Reshaping a nanobody against a PqqD family protein

The target was a PqqD family protein from Lachnospiraceae: METCRRVKIAVRRHVMYKRRERPYQKIKNDTRTLVLAGDQKSIIILNETAFVIWETCDGLNLRELVKKILELYKLPEEEYQATIENDCQNILTYLAENGLIKEYH

The starting design was this nanobody: QVQLVESGGGLVQPRGSLRLSCAASGFFLFIDSMSWYRQAPGKEREMVSTIRIKDGSTNYSDSVKGRFTISRDNAKNTVYLHMNSLKPEDTAVYYCNAEAAYANPWGQGTQVTVSS

Here is the predicted structure of the unmutated complex.
Amino acid sequence: METCRRVKIAVRRHVMYKRRERPYQKIKNDTRTLVLAGDQKSIIILNETAFVIWETCDGLNLRELVKKILELYKLPEEEYQATIENDCQNILTYLAENGLIKEYH
Amino acid sequence: QVQLVESGGGLVQPRGSLRLSCAASGFFLFIDSMSWYRQAPGKEREMVSTIRIKDGSTNYSDSVKGRFTISRDNAKNTVYLHMNSLKPEDTAVYYCNAEAAYANPWGQGTQVTVSS
């Protein structure tokens, strides 16, 4: 488990993310966004943070994205870097599975 | 994936007080808001209170304004509902809900019973 996770983290440091344009609509009187997934039939819902990650990740690798998120949230890197990296990776995986981004090298 | 665990329910006398807790797993600051809902037997689940995690702004249903206070402890990844001046009509299962990144998870619920 730990060894497999470390290998996955190392490989993903070289992964870049490309934002895919998808129709979306902010929900009236709500902070969430409805997005048409890449299959062109599923509707997914993103909160504000997930939407920001989708908008911001274009042309970045995970480390660069985490740095931007730490700056946006004014969080000390030393304390939060690992936690934010893990949660960003989970969100990016979800976005990729639904065709909102793609991965490349 | 965010998981939510409520606690703090119980039996209390009218005009009494109780504090509910909702602990969240995952990165708490990526949760945009957390809310308390309640459901009495035979009734629809209704919103009680909401707090935005990043700035702490709050909202309350009219039925609980002035009696209930929602608060957050970001260090513990936990939201509280402080309930004062409890009435028999506050008896319900109380549920925590989050606006997480791509999901809106619910906790299992905690029973609050105010004796009549």

Nothing here was measured; every structure and outcome is a computed prediction. Residues are numbered sequentially along each chain, without an antibody scheme.

In the starting model, the binder's CDR1 set Phe30 against the target's helices, among Thr49, Ile53, Ile69, Ile84, Asp87, Cys88 and Ile91. CDR2 reached target Glu48, Thr49 and Tyr73, while the CDR3 backbone hydrogen-bonded to target Asn47. Each mutant carried substitutions in the binder and was compared with the reference, the best design so far.

1. L29I and F30L in CDR1 came with E99W in CDR3. Leu29 had no stable partner, Phe30 occupied the helical patch, and Glu99 bonded to target Thr31, Arg32 and Asn47. The mutant was predicted to bind worse. It could not be placed reliably, leaving the cause open.

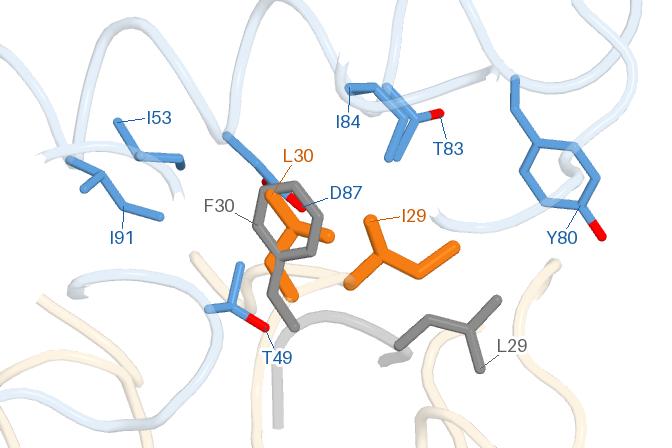
F30L and L29I near target Ile53, Ile84 and Ile91, with old side chains gray, new ones orange and target residues blue. The close-ups each come from a single predicted structure, whose polar contacts are dashed; the text goes by what most predictions agree on, which may be fewer bonds.

2. R52Y replaced the CDR2 arginine paired with target Glu48, and A100V enlarged a CDR3 alanine whose backbone bonded to target Asn47. Predicted affinity decreased. No dependable pose emerged, but losing the salt bridge may have contributed.

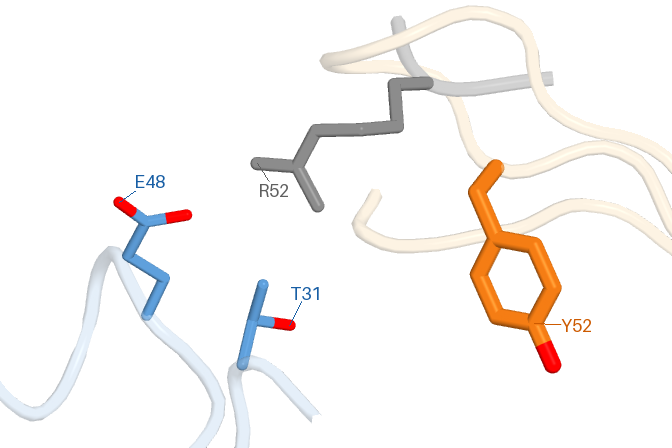
R52Y beside target Thr31 and Glu48.

3. D32K reversed the charge of a CDR1 aspartate that hydrogen-bonded to target Thr49 and the Glu48 backbone, while R52Y again removed the Glu48 salt bridge. By the model, this mutant was far less likely to bind, and its placement was uncertain. Lysine near a glutamate looks attractive, but the aspartate's hydrogen bonds may have mattered more.

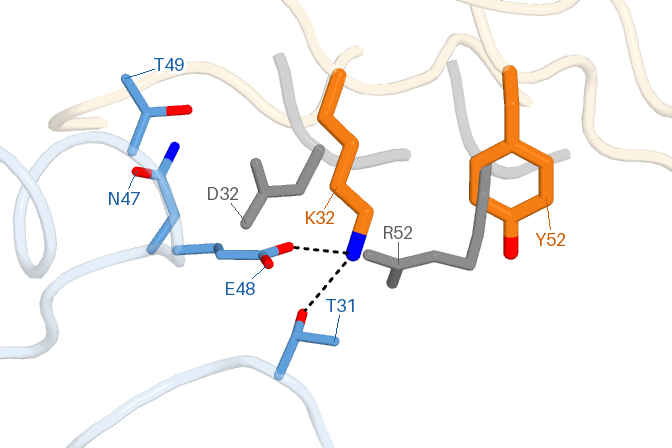
D32K and R52Y with target Asn47, Glu48 and Thr49.

4. F27I and I31V shrank CDR1 residues that respectively rested on target Asp87 and grazed Asn47, and E99R reversed the charge facing target Arg32. The combination was predicted to be deleterious. Repulsion between arginines is plausible, though there was no trustworthy pose to check.

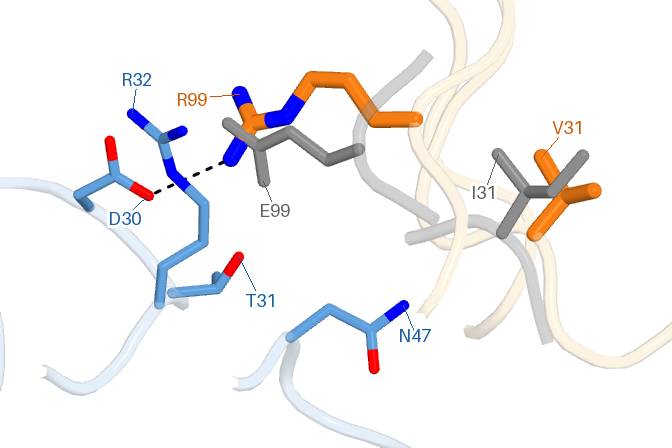
E99R and I31V with target Asp30, Arg32 and Asn47.

5. L29W enlarged the unengaged Leu29, and A100F added a ring where the backbone met target Asn47. This mutant was predicted to bind better and became the reference. Trp29 lay against target Tyr73, Leu75 and Ile84, whereas Phe100 only brushed Asn47. New hydrophobic packing seems the likelier explanation, although neither substitution was tested alone.

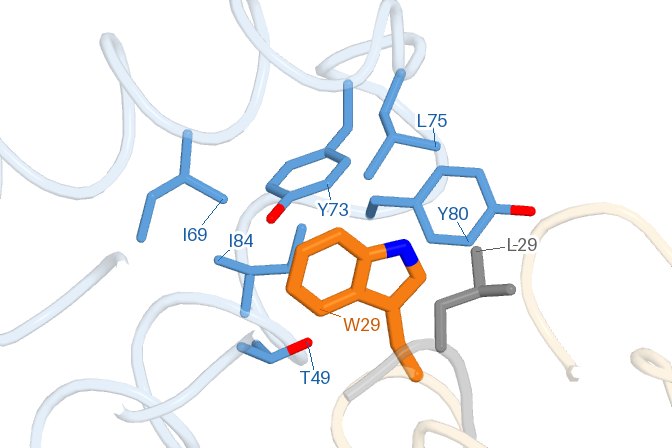
L29W among target Tyr73, Leu75 and Ile84.

6. F30Y added a hydroxyl to the ring in the helical patch, and D32S shortened the aspartate bonded to target Asn47, Glu48 and Thr49. Predicted affinity decreased sharply, with no reliable pose. A hydroxyl among isoleucines could be costly, as could weaker hydrogen bonding at position 32.

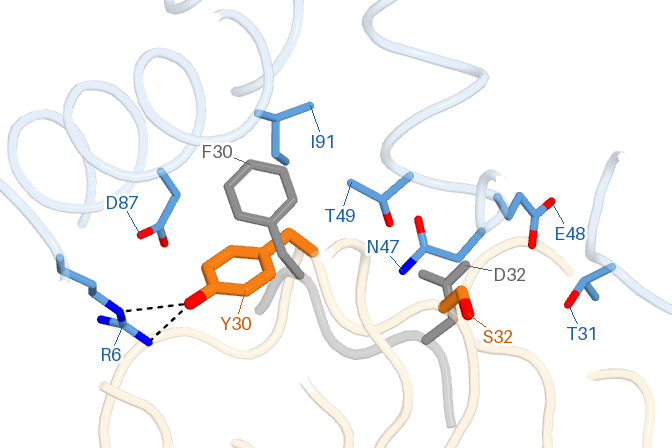
F30Y and D32S with target Asn47, Glu48, Thr49 and Ile91.

7. F100Y altered the ring skimming target Asn47, and Y102N removed a CDR3 ring lying on target Ile91 and Tyr94. The pair was predicted to be strongly deleterious. The model settled on no clear arrangement, but asparagine would probably cover that surface poorly.

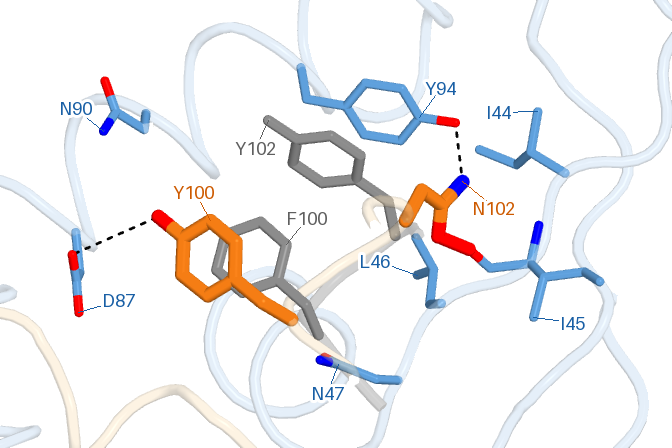
Y102N and F100Y near target Asn47, Asn90 and Tyr94.

8. W29Y changed the ring touching target Tyr73, Leu75 and Ile84, while K54L replaced a CDR2 lysine that bonded to target Thr49 and leaned on Tyr73. The mutant was predicted to bind worse. Tyr29 retained only Leu75, and Leu54 only Tyr73, suggesting a cost from reduced packing, the missing hydrogen bond, or both.

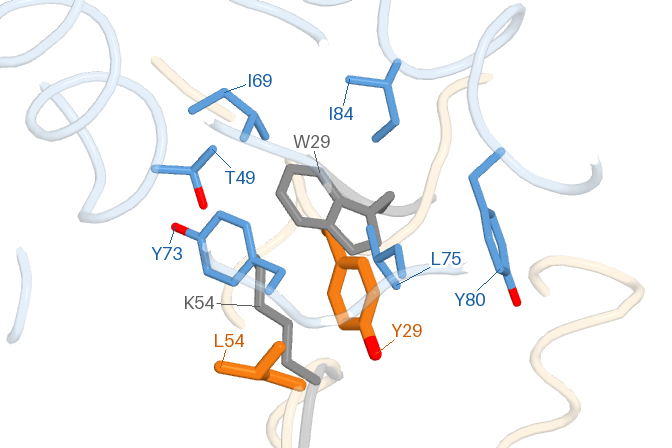
W29Y and K54L with target Thr49, Tyr73 and Leu75.

9. W29F trimmed that same tryptophan, F30Q put an amide in place of the ring in the helical patch, and E99D shortened the partner of target Thr31 and Arg32. Predicted affinity increased greatly, and all three substitutions were carried forward. Phe29 took over part of the patch, touching target Thr49, Ile69, Tyr73 and Ile84, with a backbone bond to Asp87. Gln30 hydrogen-bonded to target Asn90 and, through its backbone, to Asn47 and Asp87. Binder Tyr102 also gained a bond to Asn90, while Asp99 still touched Arg32 but lost the salt bridge and the Thr31 bond. CDR1 may have found a better division of labor, with position 29 supplying hydrophobic packing and position 30 polar contacts, but no single substitution can take the credit.

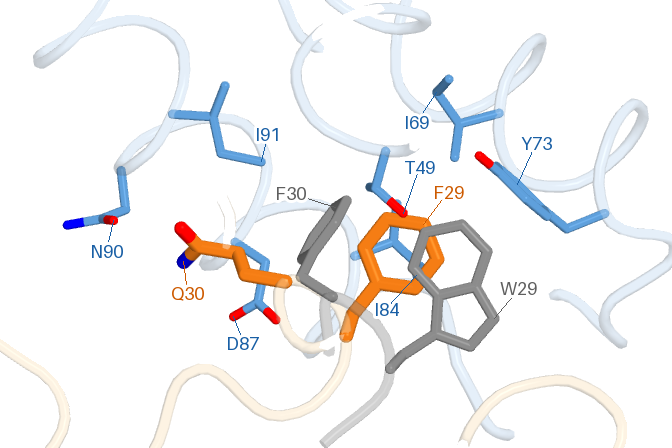
F30Q and W29F with target Ile69, Ile84, Asp87 and Asn90.

10. F29W restored the larger ring where Phe29 now met the helical patch, and N104R replaced a CDR3 asparagine bonded to target Arg32. The model made this mutant more likely to bind, so it became the reference. Trp29 kept the phenylalanine's contacts and added target Ile53 and Leu75. Arg104 lay against target Ile45 and bonded to its backbone, despite the nearby positive charge of Arg32. Binder Phe27 shifted from target Asp87 to Tyr80 and Thr83. Fuller packing and the new backbone contact may both have helped.

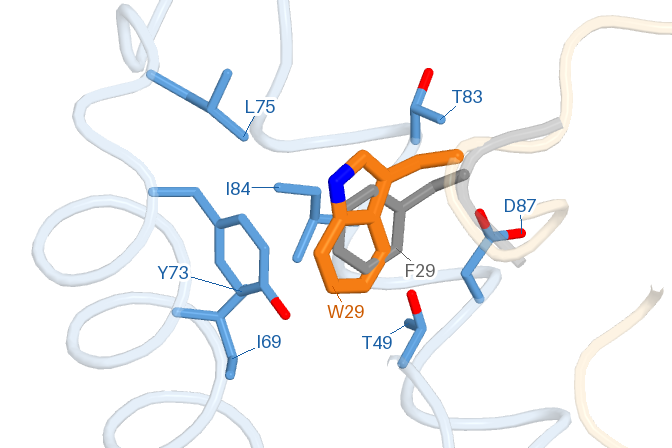
F29W among target Ile69, Tyr73, Leu75 and Ile84.

11. W29L shrank the residue filling the patch, Q30F replaced the glutamine bonded to target Asp87 and Asn90, and F100G removed a side chain beside target Asn47. The mutant was predicted to bind far worse. Phe30 reclaimed the patch, Leu29 touched only target Tyr80, and binder Tyr102 lost Asn90, though Gly100 kept its backbone bond. Undoing the CDR1 arrangement probably hurt, and glycine may have loosened CDR3.

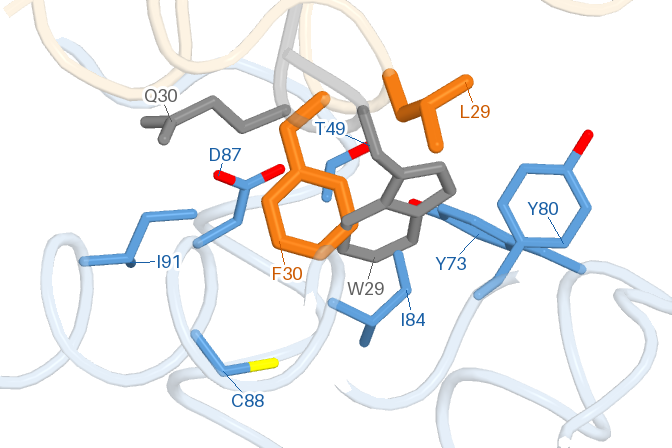
Q30F and W29L with target Tyr80, Ile84, Asp87 and Ile91.

12. Q30F again removed the amide facing target Asp87 and Asn90, this time with R104S at the contact with target Ile45. The predicted effect was strongly deleterious. Phe30 entered the patch, binder Trp29 lost target Thr49, Ile53 and Ile69, and Ser104 only grazed target Arg32. The two rings apparently competed for one site, and losing Ile45 may have added to the cost.

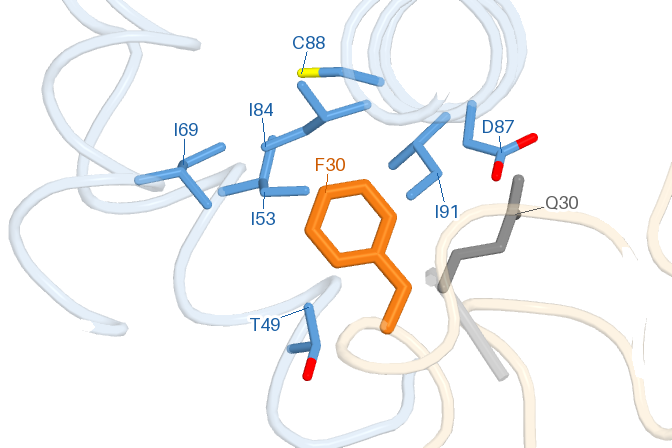
Q30F among target Thr49, Ile53, Ile69 and Ile84.

13. Q30F was combined with F100L, beside target Asn47, and Y102F; both Gln30 and Tyr102 had hydrogen-bonded to target Asn90. Predicted affinity decreased steeply. Leu100 preserved the backbone bond, Phe30 touched target Ile84, Asp87 and Ile91, and Phe102 met target Leu46, Ile91 and Tyr94. Binder Phe27 lost its contacts. That and the missing Asn90 bonds may have outweighed a new salt bridge from Arg104 to target Asp30.

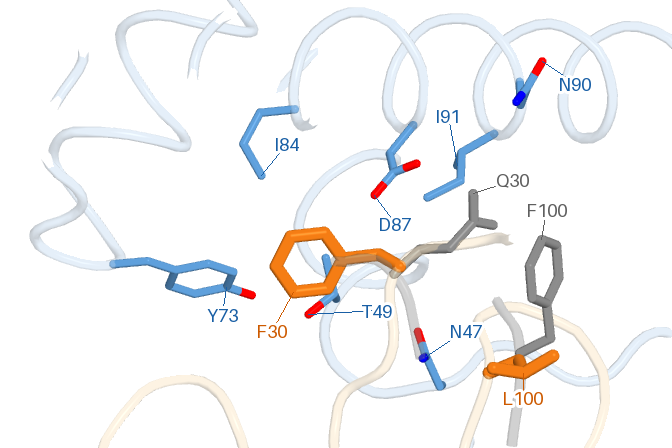
Q30F and F100L with target Asn47, Asp87 and Asn90.

14. D32Y replaced the aspartate bonded to the backbone of target Glu48 and Thr49, and F100Y added a hydroxyl to the residue bonded to target Asn47. Binding became far less likely, by the model, and no convincing pose formed. A bulky tyrosine probably could not reproduce the aspartate's close hydrogen bonds.

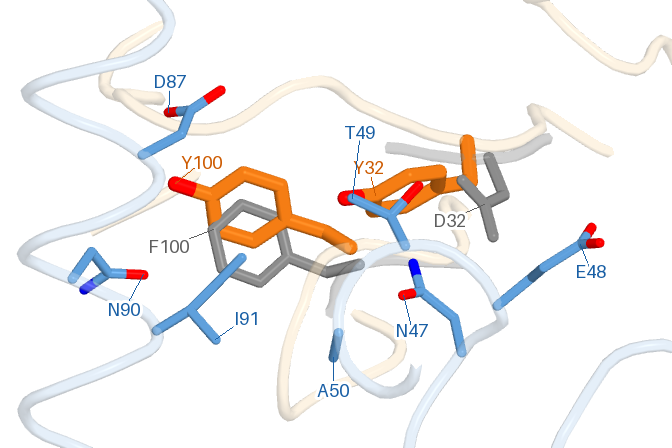
D32Y and F100Y, laid onto the earlier design's pose, near target Asn47, Glu48 and Thr49.

15. F100K and A101N changed neighbors whose backbones held target Asn47, with Ala101 also nestled against target Ile91. This mutant was predicted to bind much worse. Its position was unresolved, but asparagine may be too large and polar for the alanine's place, and the lysine could also have contributed.

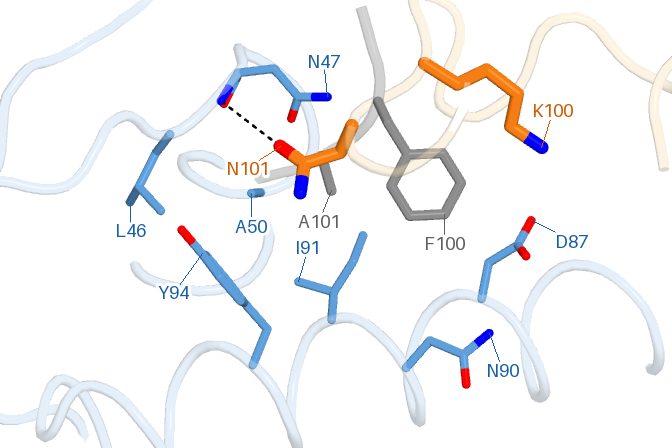
A101N and F100K with target Leu46, Asn47 and Ile91.

16. D99V removed the acid resting on target Arg32, alongside F100Y; both old residues made backbone bonds to target Asn47. The predicted decrease in affinity was large. Without a credible pose, contacts cannot explain it. Every mutant containing F100Y fared much worse, but that substitution never appeared alone.

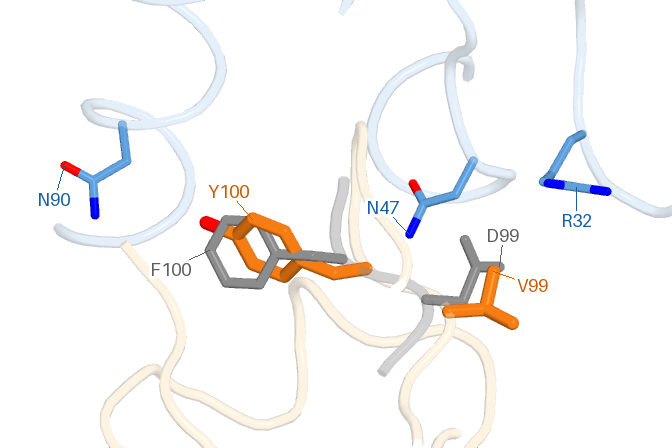
D99V and F100Y near target Arg32, Asn47 and Asn90.

The best design overall was mutant 10, which differed from the start by L29W, F30Q, E99D, A100F and N104R. Its interface was confidently modelled, and it was predicted to bind far better than the starting design.

Its sequence was: QVQLVESGGGLVQPRGSLRLSCAASGFFWQIDSMSWYRQAPGKEREMVSTIRIKDGSTNYSDSVKGRFTISRDNAKNTVYLHMNSLKPEDTAVYYCNADFAYARPWGQGTQVTVSS

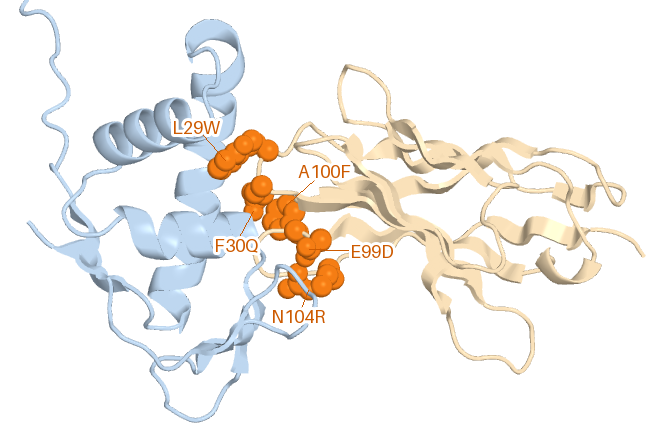
The whole final complex, with the target pale blue, the binder pale orange and side chains that differ from the start as orange spheres.

Against this target, the predictions favor a large aromatic at binder position 29, tryptophan in the best design, covering the patch around target Ile53, Ile69, Tyr73 and Ile84. Beside it they favor Gln30, which bonds to target Asp87 and shares Asn90 with binder Tyr102. The best design also kept Asp32, Arg52 and Lys54 as polar partners for target Glu48 and Thr49. In CDR3, the backbones of Asp99, Phe100 and a small Ala101 held target Asn47, and Arg104 reached target Ile45.

The predictions argue against a competing ring at position 30, replacing the acids at 32 or 99 with non-acidic residues, tyrosine at 100, or giving up Tyr102. Because every mutant combined substitutions, these preferences are best supported as a set.